Researcher: The site on this fungal CoA-binding domain-containing protein is mostly loops, mixing greasy side chains and glycines with charged residues. How does a small helical binder cover the nonpolar parts while satisfying the polar groups among them?

The target is: MASQTALLIREFFSSAEQKFAVVGASADRKKFGNLVLRWYQANGYPAVIAVNPKETTIESLPSVANLSSLPGKPSDYHVSIITPPTITQSVLEEAHKNGIRRVWLQPGAESPAALEYANSNGIKIIAGGPCVLENGIPSAQL

The 65-residue starting binder is: QPPTFSPNMTRVDAIRLFFFLDQNADISEELVQAIANFIKKGKPSDRAEFLRLLKENYEEYLAQQ

Predicted complex (target, then binder):
């Protein structure tokens, strides 16, 4: 029987057509936020959108200032979050406001308040250890 | 509060310490390559190399506080 975490990960990647965004994306290739963004590119999700208000493009991908600026319907996105724990709560509040239902907190982005917020507002959250670089599902394997 | 370095730290805590350093310090290019190798379920030597570099970068961060 698959674990709850394994099921959440499978549902995060639901299909090759699923839209993804990365909050905390970075233009600096030595930053974790760049590694995660490039993981999506390399693993069959080339339409991934960076969320970084200081950039218009990162790794030749569009970068938007916030979740409400995502192209199309923001609620269609599943979101990887790579932020200091002190601001993760406000990112989840923004996600909820935009109808985003599935998020992945990279290790180190978690806080008890963020986890409680997600649970209280029906956001399906991957947290507590899984890392997209290790546990992400390439689209070829869907 | 980030985990402190320990040679016996769990995989999750090591990644959390890396993420903390990523946000708060200029980490070395070697450490970035080492975490990539470690995450790909590398050999015990990949873990040892990642932890060696993690320790070095953590100690440099502490020395600058």
């Amino acid at each position: 029987m698959a674990s709850q975490t394994a099921l959440l990960i499978r549902e995060f990647f639901s299909s090759a057509e699923q839209k993804f965004a990365v909050v905390g994306a970075s233009a600096d290739r030595k930053k974790f936020g760049n590694l995660v963004l490039r993981w999506y590119q390399a693993n069959g999700y080339p339409a991934v959108i960076a969320v970084n208000p200081k950039e218009t493009t990162i790794e030749s991908l569009p970068s938007v200032a916030n979740l409400s600026s995502l192209p199309g319907k923001p609620s269609d996105y599943h979101v990887s979050i790579i932020t200091p724990p002190t601001i993760t709560q406000s990112v989840l509040e923004e996600a909820h406001k935009n109808g985003i239902r599935r998020v992945w907190l990279q290790p180190g982005a978690e806080s008890p308040a963020a986890l409680e917020y997600a649970n209280s507002n029906g956001i399906k959250i991957i947290a507590g250890g899984p890392c997209v670089l290790e546990n992400g599902i390439p689209s070829a394997q869907l | 509060q980030p985990p402190t370095f320990s040679p016996n730290m769990t995989r999750v805590d090591a990644i959390r310490l890396f993420f903390f350093l990523d946000q708060n310090a200029d980490i070395s290019e070697e450490l970035v390559q080492a975490i990539a190798n470690f995450i790909k379920k590398g050999k015990p030597s990949d873990r040892a190399e990642f932890l060696r570099l993690l320790k070095e970068n953590y100690e440099e961060y502490l020395a600058q506080q």

Modeller: Its first helix lies across the target's Phe32 and the loop around Pro107, while its second meets the target's Lys30, Leu35, Leu133 and Glu134. All structures and outcomes here come from a structural model, so they are plausible predictions that no measurement has verified.

Researcher: Each design makes substitutions in the binder and is compared with the current lead, initially the starting sequence. What does arginine 16 to alanine do?

Modeller: Arg16, on the first helix, rests against the target's Pro107 and forms a salt bridge with its Glu110. Alanine is expected to reduce affinity. The model cannot place this binder reliably, probably because a methyl group supplies neither the reach nor the charge.

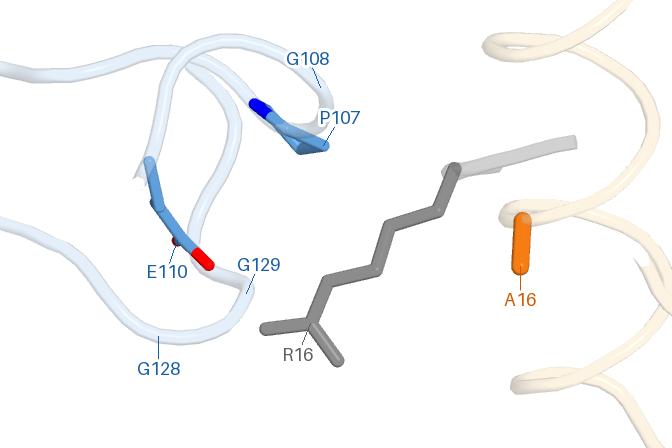
Arginine 16 to alanine near target Pro107 and Glu110, with the old side chain gray, the new one orange and target residues blue. In every panel, a dashed line is a polar contact in that particular model; the discussion ignores those that don't recur across predictions.

Researcher: And phenylalanine 19 to tyrosine with valine 32 to glutamine?

Modeller: Phe19, on the first helix, touches the target's Phe32, Ile82, Thr83, Gly108 and Ala109. Val32, on the second, meets its Lys30 and Leu35. The pair is strongly disfavored by the calculation, and no dependable pose emerges. Both add polar groups at largely nonpolar contacts, so either could be responsible.

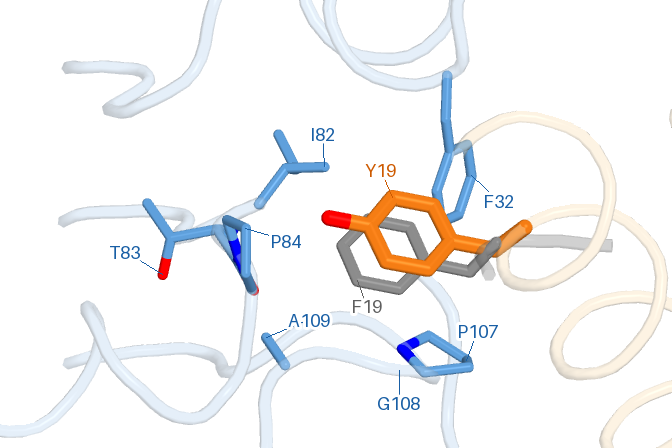
Phenylalanine 19 to tyrosine among target Phe32, Ile82 and Thr83.

Researcher: What about arginine 16 to tryptophan with valine 32 to alanine?

Modeller: Arg16 pairs with target Glu110, and Val32 covers target Leu35. This is a poorer predicted binder, with an uncertain placement. Tryptophan cannot form the salt bridge and alanine offers less nonpolar surface; both may contribute.

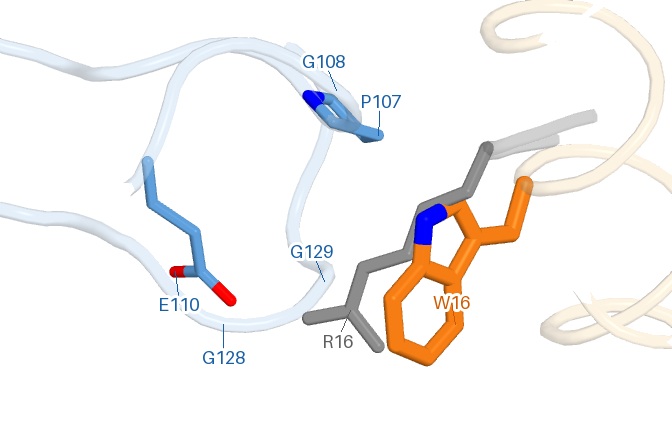
Arginine 16 to tryptophan beside target Pro107 and Glu110.

Researcher: Suppose we combine arginine 11 to leucine, arginine 16 to glutamate and lysine 41 to leucine.

Modeller: The first-helix arginines pair with the target's Glu134 and Glu110 respectively, while Lys41, on the second helix, only grazes Glu134. The modelled interaction gets much weaker, with no trustworthy pose. Removing three positive charges and adding a negative one plausibly suits this acidic stretch badly.

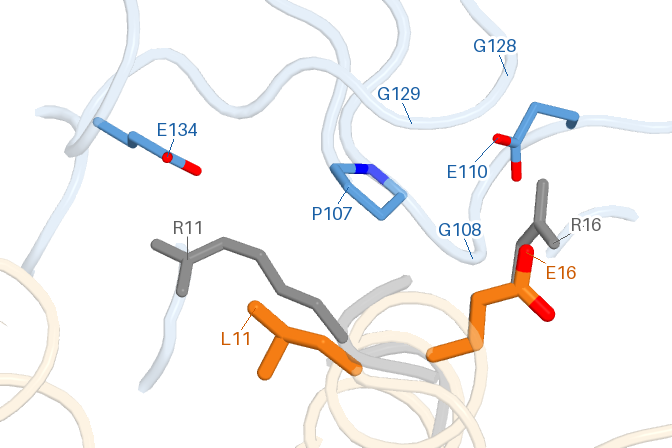
Arginine 16 to glutamate and arginine 11 to leucine, overlaid on the earlier pose, near target Glu110 and Glu134.

Researcher: How about phenylalanine 19 to tyrosine, aspartate 22 to asparagine and isoleucine 39 to arginine?

Modeller: Phe19 spans the target's Phe32 and neighboring loops. Asp22, on the first helix, touches and hydrogen-bonds with target Lys31 and Phe32; Ile39, on the second, meets target Leu133 and Glu134. The design is less likely to bind, by the model. Asn22 and Arg39 keep those partners, and Asn22 adds a bond to the target's Lys30 backbone. Tyr19, though, touches only target Phe32 and Pro107, so lost loop coverage may explain the decline.

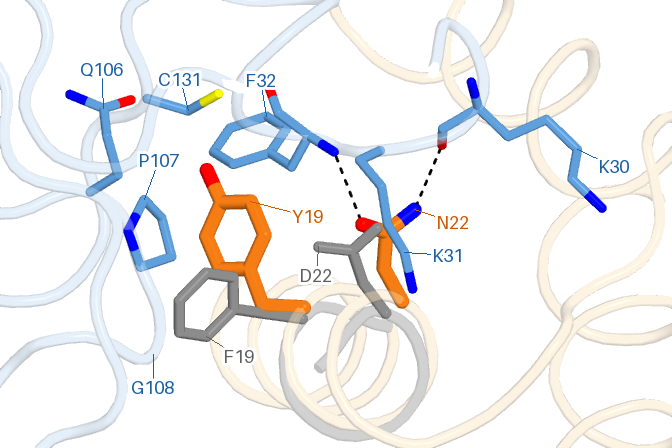
Phenylalanine 19 to tyrosine and aspartate 22 to asparagine near target Lys31, Phe32 and Pro107.

Researcher: And valine 12 to glutamate, phenylalanine 19 to lysine and aspartate 22 to asparagine?

Modeller: Val12, on the first helix, sits against target Gly129, while Phe19 and Asp22 share target Phe32. This combination is expected to reduce affinity sharply, and its position is unresolved. Burying charges where two nonpolar side chains lay is a likely cost.

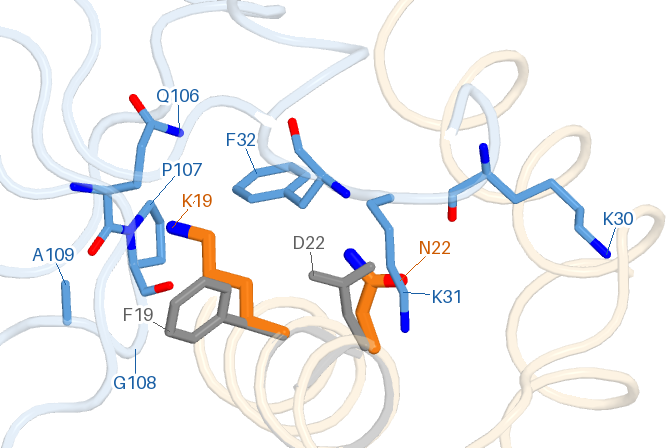
Phenylalanine 19 to lysine and aspartate 22 to asparagine, overlaid on the earlier pose, near target Lys31, Phe32 and Pro107.

Researcher: What happens with phenylalanine 19 to histidine and isoleucine 27 to valine?

Modeller: Phe19 lies between the target's Phe32, Ile82 and Gly108, and Ile27, in the loop after the first helix, just brushes its Lys30. The result is a far better predicted binder and becomes the current lead. His19 touches target Ile82, Thr83 and Pro107 through Ala109, and hydrogen-bonds to the Thr83 backbone. Val27 stays marginal, while binder Ala25 gains a backbone bond to target Lys31. A compact ring with polar nitrogens plausibly suits these loops, though the two substitutions are not separated.

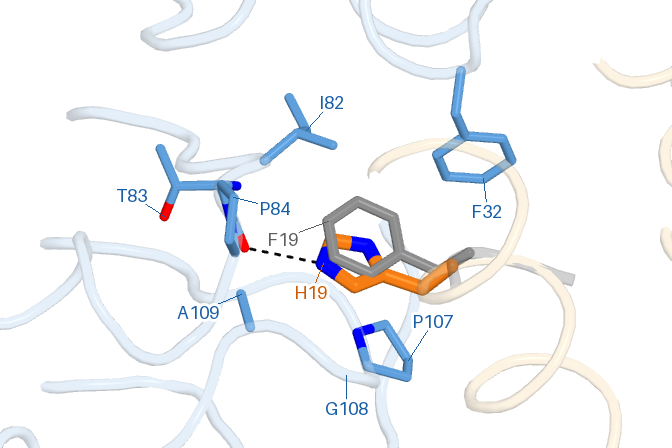
Phenylalanine 19 to histidine among target Ile82, Thr83 and Pro107.

Researcher: With His19 and Val27 carried forward, what of arginine 16 to histidine with isoleucine 35 to phenylalanine?

Modeller: Arg16 now touches target Gly108 as well as Pro107 and Glu110. The binder's Ile35, on the second helix, leans on target Phe32. The calculation strongly disfavors the pair and settles on no clear pose. Histidine is shorter and mostly neutral, and the added phenylalanine may crowd the interface.

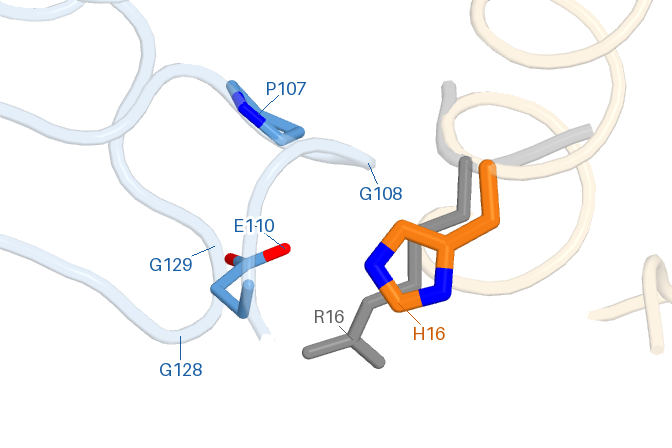
Arginine 16 to histidine near target Pro107, Gly108 and Glu110.

Researcher: And arginine 16 to tryptophan with aspartate 22 to tryptophan?

Modeller: Arg16 holds target Glu110, and Asp22 bonds to the target's Phe32 backbone. Binding is much less likely, by the model, and the placement is unreliable. Neither tryptophan is likely to reproduce those polar contacts, and their bulk may obstruct a close approach.

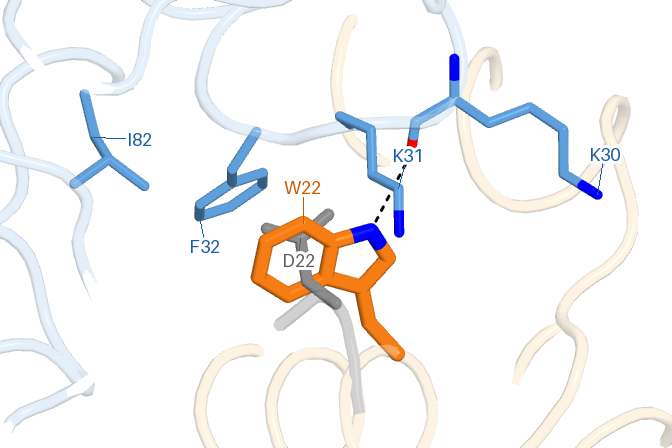
Aspartate 22 to tryptophan beside target Lys31 and Phe32.

Researcher: What about arginine 16 to tyrosine with aspartate 22 to lysine?

Modeller: The same salt bridge and backbone bond are at stake. This is a much poorer predicted binder, again without a credible pose. Tyrosine lacks the charge, and Lys22 could be repelled by the target's Lys30 and Lys31.

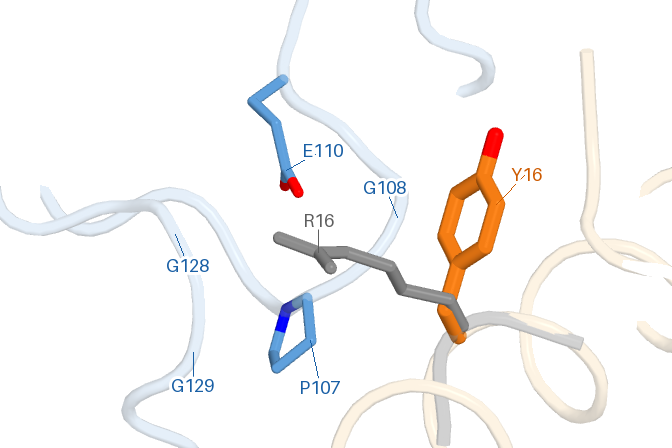
Arginine 16 to tyrosine, overlaid on the earlier pose, near target Pro107 and Glu110.

Researcher: Take aspartate 22 to serine alone.

Modeller: Asp22 touches target Phe32 and hydrogen-bonds with it and Lys31. The modelled interaction gets stronger, so Ser22 joins the current lead. It keeps the bond to the Phe32 backbone and nestles against Lys31. Binder Phe18 gains target Leu35, and His19 gains target Phe32 while losing Pro107 and the Thr83 bond. A small hydroxyl side chain may let the helix settle closer without burying a charge.

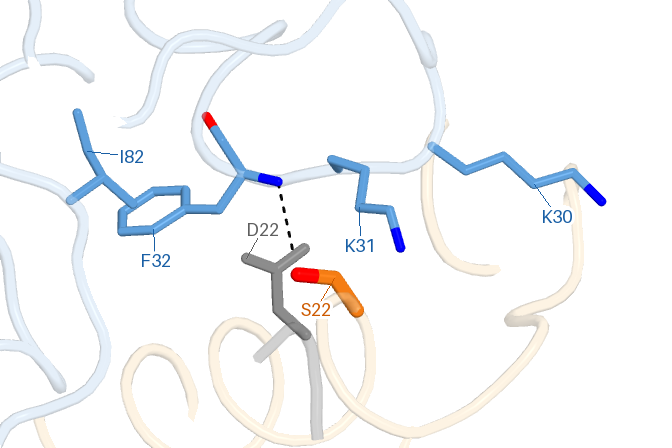
Aspartate 22 to serine beside target Lys31 and Phe32.

Researcher: And glutamate 60 to leucine?

Modeller: Glu60, on the third helix, has no lasting contact with the target. Predicted affinity is essentially unchanged, and the current lead stays. Leucine makes no lasting contact either, presumably being too far away to matter.

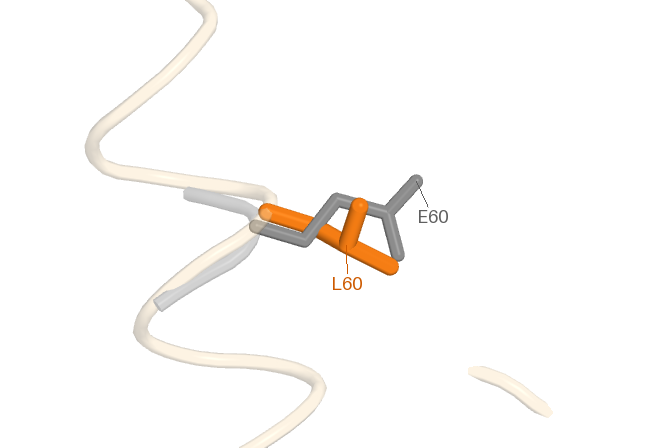
Glutamate 60 to leucine, with no target residue close enough to draw.

Researcher: What of valine 12 to alanine, phenylalanine 18 to tyrosine and aspartate 26 to glutamate?

Modeller: Val12 touches target Gly129, Phe18 on the first helix meets target Phe32 and Leu35, and Asp26 in the loop forms a salt bridge with target Lys30. Together they are expected to reduce affinity greatly. Ala12 retains its contact, but Glu26 loses the bridge, and Tyr18 gives up Phe32 while bonding to the Lys30 backbone. That new bond apparently cannot repay the losses.

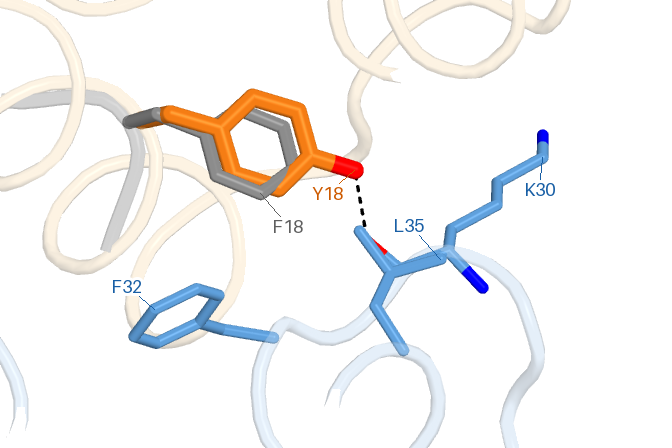
Phenylalanine 18 to tyrosine near target Lys30, Phe32 and Leu35.

Researcher: How does phenylalanine 18 to leucine fare by itself?

Modeller: Phe18 bridges the target's Phe32 and Leu35. Leucine is heavily disfavored by the calculation. It makes no persistent contact, binder Ser22 loses its bond to target Phe32, and binder Asp26 and Val27 lose their links to target Lys30. The ring seems to position this whole stretch.

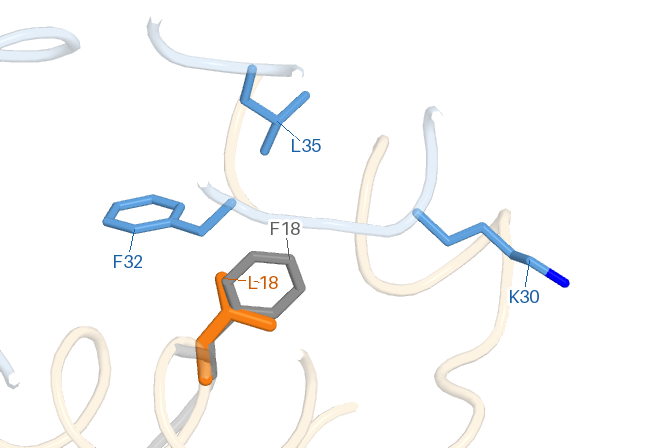
Phenylalanine 18 to leucine near target Phe32 and Leu35.

Researcher: And phenylalanine 18 to methionine?

Modeller: This replaces the same ring against target Phe32 and Leu35, and the modelled interaction gets far weaker. Met18 reaches only Phe32. Binder Ile35 picks up that residue too, but Ser22 loses its hydrogen bond and its contact with target Lys31. A flexible chain probably cannot stand in for a broad, flat ring.

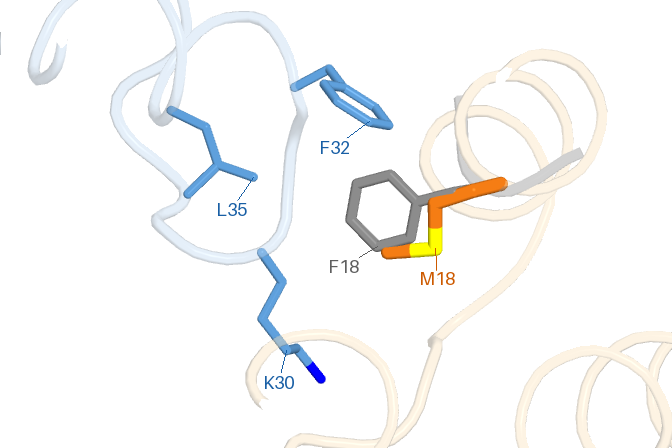
Phenylalanine 18 to methionine near target Phe32 and Leu35.

Researcher: What about arginine 11 to lysine, glutamine 23 to glutamate and alanine 36 to leucine?

Modeller: Arg11 pairs with target Glu134. Gln23, on the first helix, skims target Lys31 and Ile82, and Ala36, on the second, has no regular partner. The design is more likely to bind, by the model, and all three enter the current lead. Lys11 preserves the salt bridge, Glu23 only grazes Lys31, and Leu36 reaches target Leu35, though His19 loses target Ala109. The added nonpolar contact is a reasonable explanation, but is not isolated.

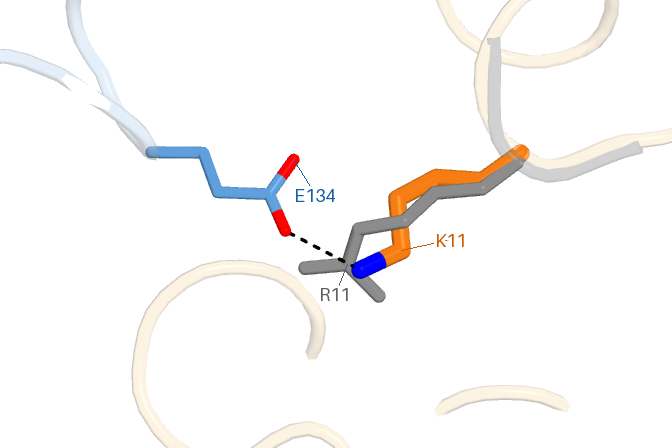
Arginine 11 to lysine beside target Glu134.

Researcher: And histidine 19 to glutamate with valine 32 to threonine?

Modeller: His19 now touches target Phe32, Ile82 and Gly108 and hydrogen-bonds to the Pro107 backbone, while Val32 meets target Lys30 and Leu35. Predicted affinity drops steeply. Thr32 keeps both partners, but Glu19 retains only Phe32. Position 19 is the likelier cause, since a carboxylate cannot donate a hydrogen bond to a backbone carbonyl.

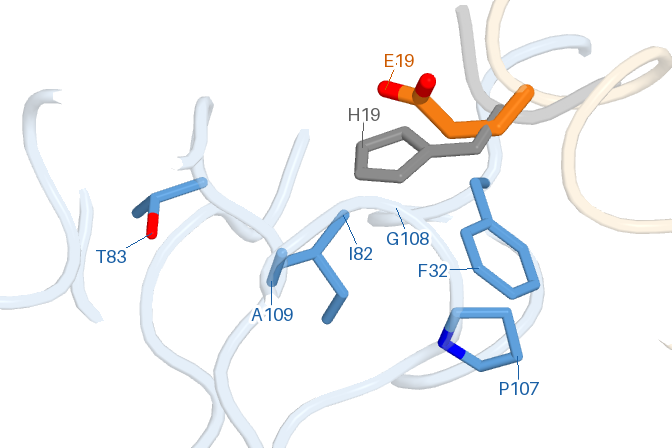
Histidine 19 to glutamate among target Phe32, Ile82 and Pro107.

Researcher: What does phenylalanine 18 to leucine do alongside serine 28 to proline?

Modeller: Phe18 covers target Phe32 and Leu35, and Ser28, in the loop, lightly touches target Lys30. The pair gives a poorer predicted binder. Pro28 remains peripheral, and Leu18 contacts only Phe32. Binder Arg16 gains a bond to the target's Gly128 backbone, but Ser22 loses its hold on target Lys31 and Phe32, again suggesting that the ring supports its neighbors.

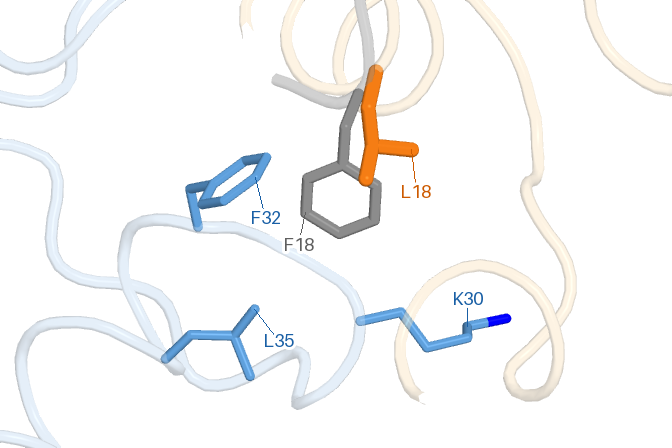
Phenylalanine 18 to leucine near target Lys30, Phe32 and Leu35.

Researcher: And histidine 19 to leucine?

Modeller: His19 links the target's Phe32 and Ile82 with its Pro107 and Gly108. Leucine is expected to reduce affinity considerably. It keeps the first two contacts but loses the others, including the hydrogen bond, and Ser22 loses its bond to target Phe32. Nonpolar contact alone appears insufficient here.

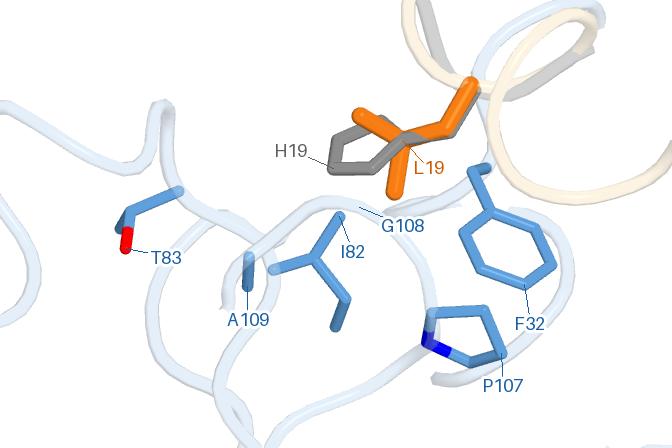
Histidine 19 to leucine among target Phe32, Ile82 and Pro107.

Researcher: Which design comes out best overall?

Modeller: The one carrying Lys11, His19, Ser22, Glu23, Val27 and Leu36. It is a far better predicted binder than the start, with a confidently modelled interface.

Its sequence is: QPPTFSPNMTKVDAIRLFHFLSENADVSEELVQAILNFIKKGKPSDRAEFLRLLKENYEEYLAQQ

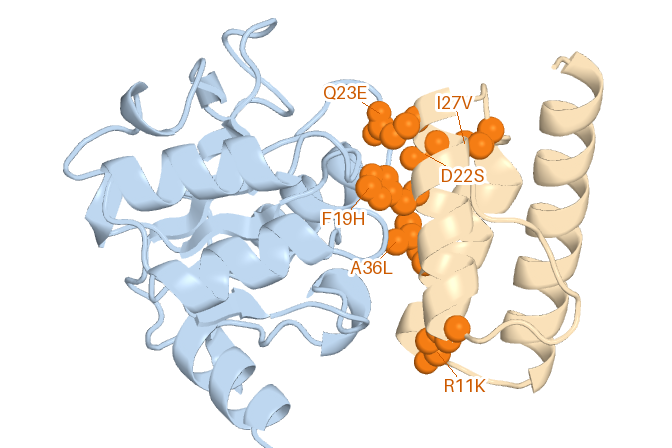
The final complex, with the target pale blue, the binder pale orange and side chains that differ from the start as orange spheres.

Researcher: So what does this target want from a binder?

Modeller: The predictions favor a first helix with phenylalanine at 18 against the target's Phe32 and Leu35, histidine at 19 to combine ring contact with a backbone hydrogen bond, and a small serine at 22 for the target's Phe32 backbone. They favor Arg16 opposite target Glu110, and the best design also pairs Lys11 with target Glu134 and Asp26 with target Lys30. The binder's nonpolar Val12, Ile15, Val32, Leu36 and Ile39 complete the contact, though their individual worth is untested.

The calculations argue against replacing Arg16 or the ring at 18, and against leucine at 19. With less certainty, because other substitutions came along, they also disfavor tyrosine or a charged residue at 19, and tryptophan or lysine at 22.